# Changes to a minibinder against a Vibrio Hsp90 activator homologue

The starting design is a 67-residue minibinder that lays two helices against its target, the Activator of Hsp90 ATPase homologue 1/2-like C-terminal domain-containing protein from Vibrio. The structures and binding outcomes here are all predictions, with no experimental measurement behind them.

Target sequence, possibly one domain of the protein: MSAQRGYAALKLQREFRTDGKTLFEAWTQSTMLSRWFGPQEHDVLTASINAVQGGQYKIVLRSPEGGEISHFGEYVVVDPHVHLVFTWVLANQDCGGCADQDTSTLVTLRFEQLDSKLTRLTLLHEKLPDQKAYERHKFGWSSSLDSLEDILQSISQ

Starting design: GRVVFRSVRELLDYLYYEFRPEAGNRKDDYLRARGRTRAARRAFYAEAREEYERVKARVLERLRALQ

The predicted pose of the binder on its target:
């Protein structure tokens, strides 16, 4: 059990029935991302995405009870259809004690096309400071990826 | 720390994230028992929403009792 900064990195792996280009674009094109991003019952209010090395992004969500949540950061690596790395600034409510600390975390996505219509996404989220941040992002990413799977399924019809 | 709410909406927003039905390993446990299908996933989210609504209703009832 850990309640301190430096908690274990979060790793999720999911396979999607689509090609690598389409899956990569779901993360990097604001029109696609706006359709799926965020946990269940969250809505994307705005998404500004400049997916190039050094580019910035900001995504604003509406929570189920009407609050607003902003996610923002900077792209560190943009290797089309293969590799995406971006920073992710934690909101104060997403961790147990990060009020006066560096709240920038790191998300790494790797896209591995296994077949013409099958791509594996590996998501690694590092620098999460405590168990609360870890658990919240585990659920948030897992729920968001469920929505991504649903939207990609509807597109392929 | 101390949490200060300026409105009922802020309290409910806090409640959703601190006590939401998806907390812990509940989704994984649910799907392990029923299979990792789209139908089972959708059932989980529907049941989780219903559970949250019951918790929310109890909180709102207690707030009204303070009037």
């Amino acid at each position: 059990m850990s309640a301190q900064r430096g908690y274990a990195a979060l790793k999720l792996q999911r396979e999607f029935r689509t090609d690598g280009k389409t899956l990569f674009e779901a993360w990097t094109q604001s029109t696609m991302l706006s359709r799926w991003f965020g946990p269940q019952e969250h809505d994307v209010l705005t998404a500004s995405i400049n997916a190039v090395q050094g580019g910035q992004y900001k995504i604003v969500l509406r929570s189920p009870e009407g609050g607003e949540i902003s996610h923002f950061g900077e792209y560190v690596v943009v290797d089309p259809h293969v590799h995406l790395v971006f920073t992710w600034v934690l909101a104060n409510q997403d961790c147990g004690g990060c009020a006066d600390q560096d709240t920038s975390t790191l998300v790494t996505l790797r896209f591995e096309q296994l077949d013409s219509k099958l791509t594996r996404l590996t998501l690694l989220h590092e620098k999460l400071p405590d168990q609360k941040a870890y658990e919240r992002h585990k659920f948030g990413w897992s729920s968001s990826l469920d929505s991504l799977e649903d939207i990609l399924q509807s597109i392929s019809q | 720390g101390r949490v200060v709410f300026r409105s009922v909406r802020e309290l409910l927003d806090y409640l959703y994230y601190e006590f939401r039905p998806e907390a812990g390993n509940r989704k994984d446990d649910y799907l392990r028992a029923r299979g990792r299908t789209r139908a089972a996933r959708r059932a989980f989210y529907a049941e989780a929403r219903e559970e949250y609504e019951r918790v929310k209703a109890r909180v709102l009832e207690r707030l009204r009792a303070l009037q």

On the binder's first helix, Y16 and Y17 rest against target H42, while E18 pairs with target K132 and R136. On the second, R41 faces the acidic target residues D146, E149 and D150, and Y45 lies against target Q40 and D146. Further along, binder R49 meets target E41, and binder Y52 and K56 meet target E65, both in loops. Each mutant is made from the best design so far, called the incumbent, and compared with it.

1. Introduce Y to K at position 17 and Y to Q at position 45, and the result is a large decline in predicted binding. In the incumbent, Y17 hydrogen-bonds to target H42 and nestles among target S63, I69 and R136, while Y45 hydrogen-bonds to target D146. With both rings replaced by flexible polar chains, the mutant cannot be placed reliably, and neither change can be blamed alone.

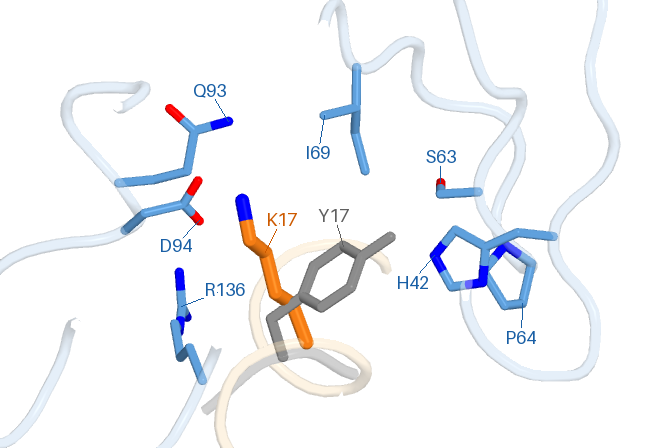
Y to K at position 17, overlaid on the earlier pose, with the old side chain gray, the new one orange and target residues, including H42, I69 and R136, blue. Each close-up shows one of several predicted models, with close polar atoms joined by dashes; a bond that most other predictions lack is treated as absent in the text.

2. With Y to I at position 16 and Y to H at position 45, the binder is predicted to bind far less readily. Binder Y16 normally lies against target H42 and P64. This mutant also has no dependable pose, perhaps because the smaller side chains cover too little surface.

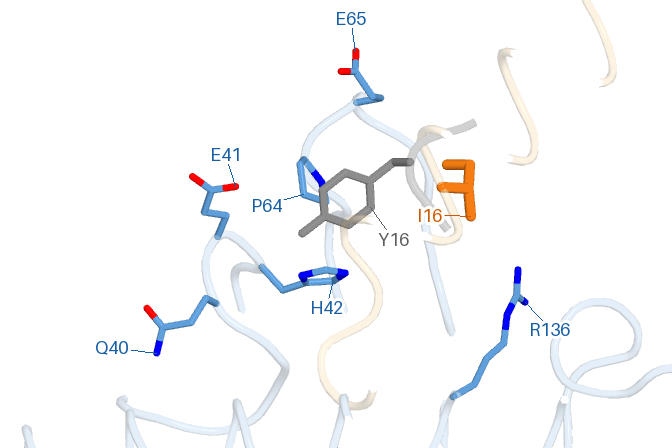
Y to I at position 16, overlaid on the earlier pose, near target H42 and P64.

3. V to R at position 3 and P to A at position 21: predicted binding improves over the incumbent. Neither original residue holds a lasting contact. The new R3 sits near the like charge of target K132, and A21 only grazes target R136. Elsewhere, binder R20 gains contact with target P39, and binder K27 and F44 with target F139. Removing a proline may let the first helix settle better, though the two changes are not tested apart. Both are carried forward.

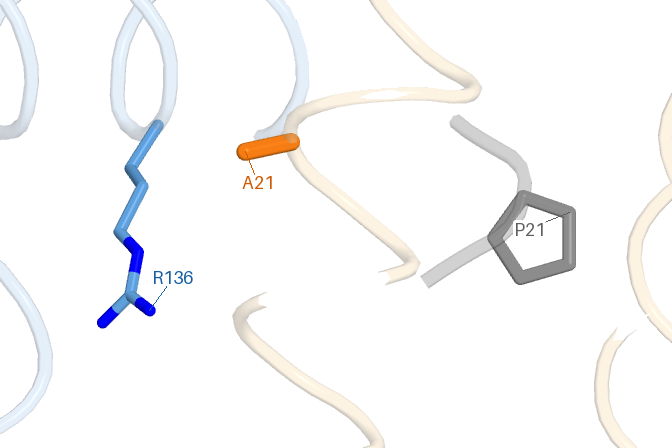
P to A at position 21 beside target R136, with the old binder overlaid on the new pose.

4. Consider R to S at position 41, which greatly worsens predicted binding. The incumbent's arginine forms salt bridges with target D146 and E149, despite the nearby positive charge of target R14. Serine has neither the reach nor the charge, and the mutant's placement becomes uncertain, suggesting that R41 anchors the second helix.

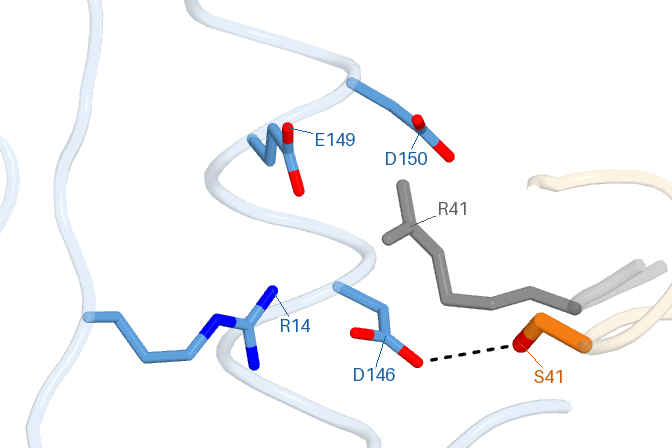
R to S at position 41, with target R14, D146, E149 and D150.

5. If the binder is changed from D to E at position 13, it is expected to bind about as strongly. The longer acid keeps the hydrogen bond to target S63, adds one to the backbone of target G67 and touches target E65. These additions bring no clear benefit, and D13 stays.

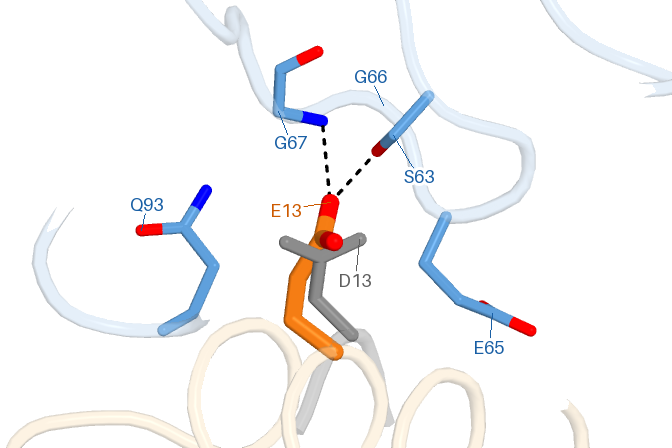
D to E at position 13, with target S63, E65 and G67.

6. The prediction for K to Y at position 56 is that binding goes down. Lysine forms a salt bridge with target E65, whereas tyrosine finds no stable partner. Binder Y52 also loses its hold on that glutamate, and a new bridge to it from binder R64 apparently fails to compensate.

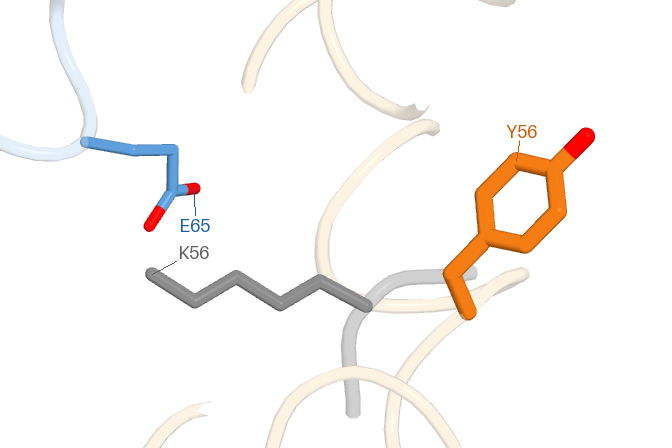
K to Y at position 56, with target E65.

7. Introduce Y to H at position 45, and what follows is a decline in predicted binding. Histidine keeps the hydrogen bond to target D146 but loses the one to target S143, along with contact with target F139. The smaller ring probably cannot span this site as tyrosine does.

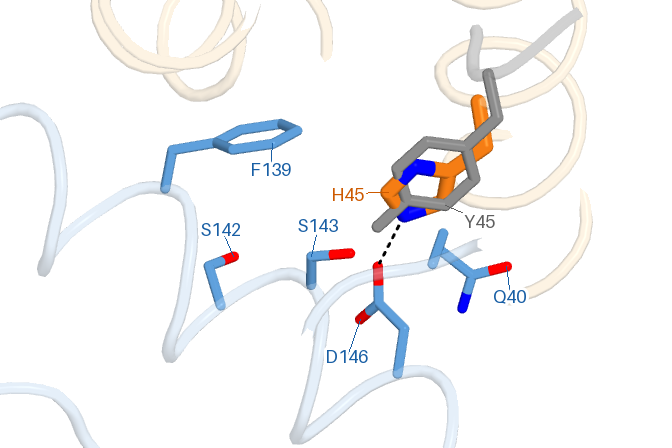
Y to H at position 45, with target Q40, F139, S143 and D146.

8. With R to Y at position 20, the modelled binder engages the target more readily. Arginine touches target P39 and F139, and tyrosine only F139, but binder A21 now settles against target E135 and R136. A neutral ring plausibly suits the target's phenylalanine better than a charged chain does, even though binder E18 loses its bridge to target R136. This mutant becomes the incumbent.

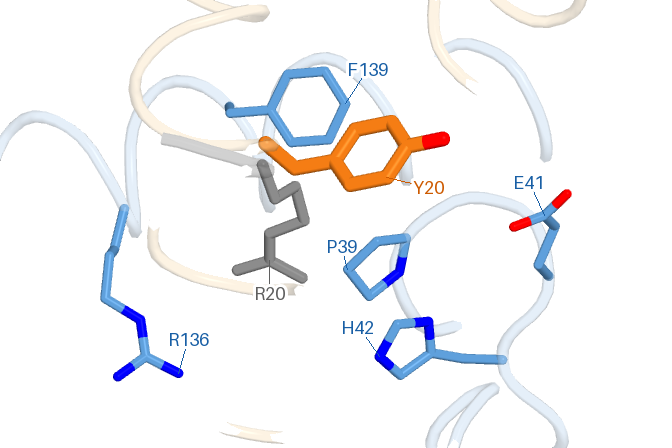
R to Y at position 20, with target P39, R136 and F139.

9. R to I at position 3: predicted binding holds steady. In the incumbent this loop arginine merely brushes target Q93, and isoleucine makes no persistent contact, so little seems to depend on the position. R3 is retained.

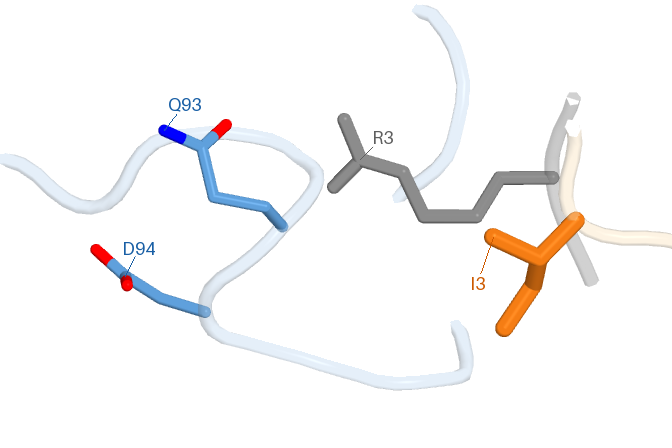
R to I at position 3, with target Q93 and D94.

10. Consider G to F at position 24, which improves predicted binding. Glycine hardly reaches target F139, whereas phenylalanine lies across F139, S142 and S143 on the target helix. Binder Y16 and Y17 also gain contact with F139, although binder Y45 loses it. The new ring appears to fill vacant space and build up an aromatic cluster, and it is carried forward.

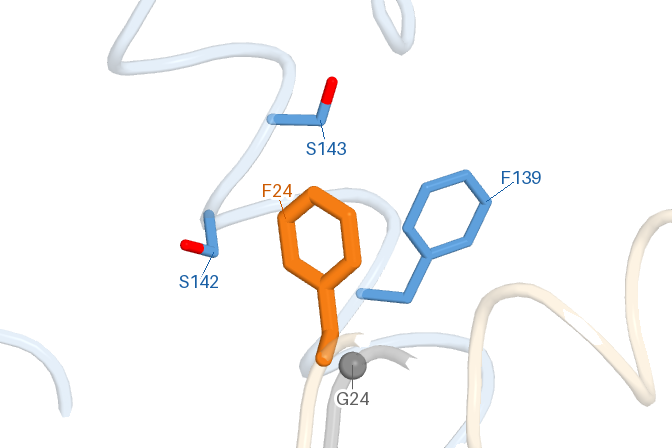
G to F at position 24, with target F139, S142 and S143.

11. If the binder takes D to R at position 13 and Y to W at position 45, it is expected to bind far less strongly. Position 13 trades its hydrogen bond with target S63 for one with the backbone of target G66. Tryptophan touches target Q40 and F139 but lacks tyrosine's hydrogen bonds to target S143 and D146. The missing hydroxyl may matter, but the arginine could share the blame.

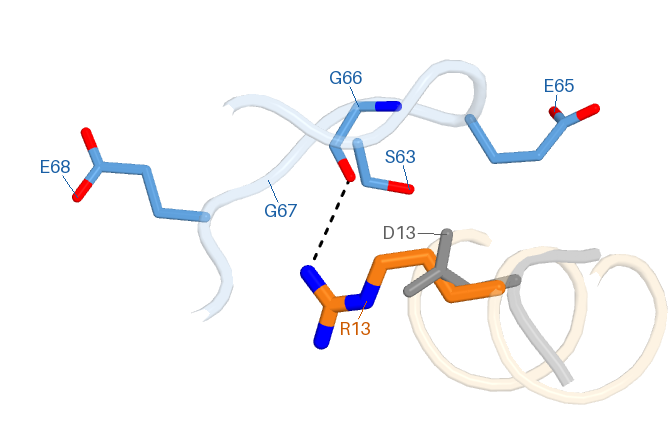
D to R at position 13, with target S63, E65 and G66.

12. For E to D at position 18, predicted binding is essentially flat. The shorter acid still forms a salt bridge with target K132, so either length appears to serve. The incumbent keeps E18.

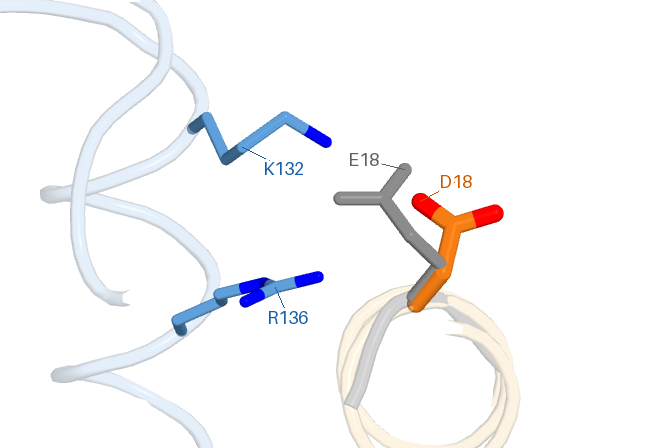
E to D at position 18, with target K132 and R136.

13. Introduce T to S at position 37, and predicted binding falls sharply. Neither side chain makes a sustained target contact from this loop between the binder's helices, so direct contacts do not explain the result. Binder Y16, A21 and F24 lose contact with target H42, E135 and S142, respectively. Threonine's branched side chain might help set the arrangement of the helices.

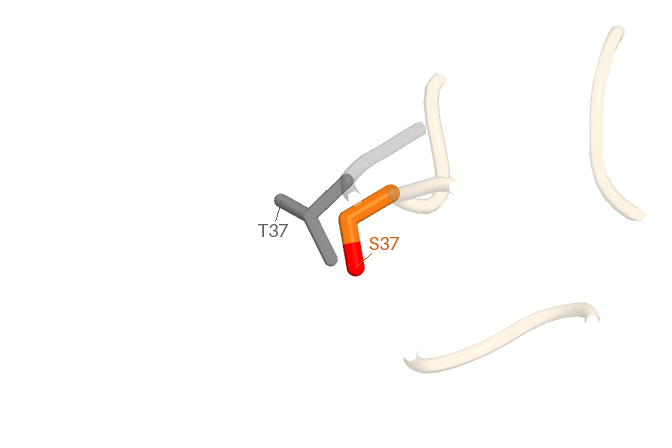
T to S at position 37, with no target residue near enough to draw.

14. With V to S at position 4, the binder is predicted to bind much as before. Neither residue engages the target from this loop, which probably accounts for the tolerance. V4 remains.

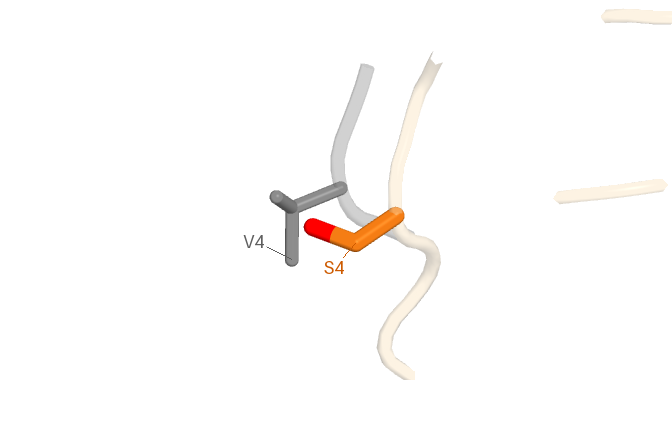
V to S at position 4, with no target residue near enough to draw.

15. K to E at position 56: predicted binding deteriorates against the incumbent. The salt bridge to target E65 gives way to neighbouring negative charges, and binder Y52 no longer rests on that residue. Since neutral tyrosine also does worse here, the lost attraction probably matters, whatever repulsion adds.

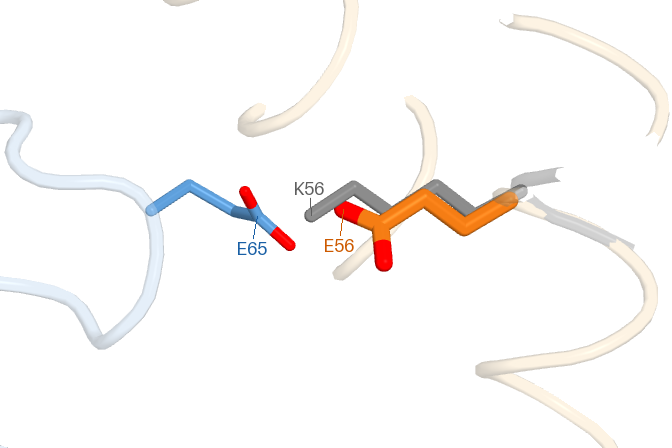
K to E at position 56, with target E65.

16. Consider Y to K at position 20 with A to Q at position 21, which together greatly worsen predicted binding. Lysine still touches target F139 and adds a salt bridge to target E41, while glutamine keeps contact with target E135. Binder Y16, however, loses contact with target H42 and F139. Disruption of the aromatic cluster may outweigh the new bridge, though the share of each change is unknown.

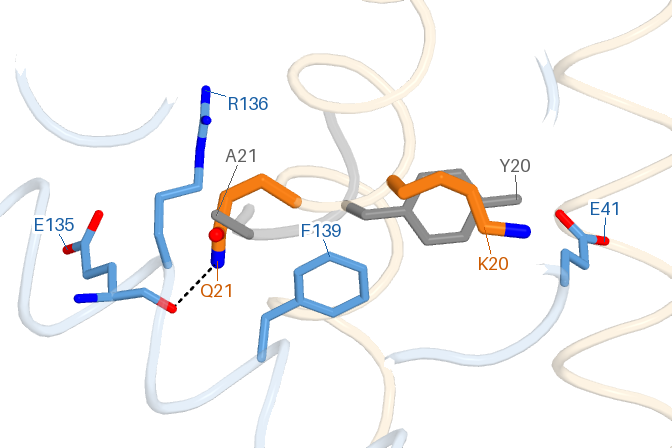
Y to K at position 20 and A to Q at position 21, with target E41, E135, R136 and F139.

The best design overall is mutant 10, which carries V to R at position 3, R to Y at position 20, P to A at position 21 and G to F at position 24. It is predicted to bind far better than the starting design, and its interface is modelled with confidence.

Final design: GRRVFRSVRELLDYLYYEFYAEAFNRKDDYLRARGRTRAARRAFYAEAREEYERVKARVLERLRALQ

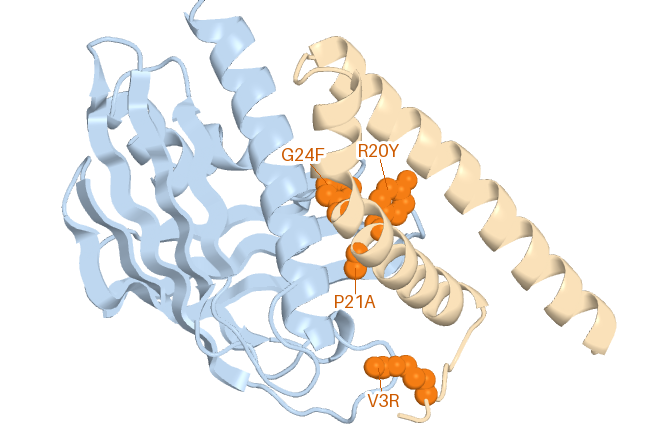
The final complex, with the target pale blue, the binder pale orange and the side chains that differ from the start as orange spheres.

Against this target, the predictions favor aromatic side chains gathered around target F139. Binder Y20 and F24 each help as single changes, joining Y16 and Y17 on the first helix. Alanine seems preferable to proline at binder position 21, although that change is never isolated.

On the second helix, they favor positive and hydrogen-bonding partners for the target's acids: arginine at 41 for target D146, E149 and D150, tyrosine at 45 for target D146 and nearby S143, and lysine at 56 for target E65. Either acid serves at binder positions 13 and 18, and positions 3 and 4 tolerate the changes tried. The predictions argue against removing the positive charge at binder position 41 or 56, replacing the interface tyrosines, or exchanging T37 for serine, even though that residue has no lasting contact with the target.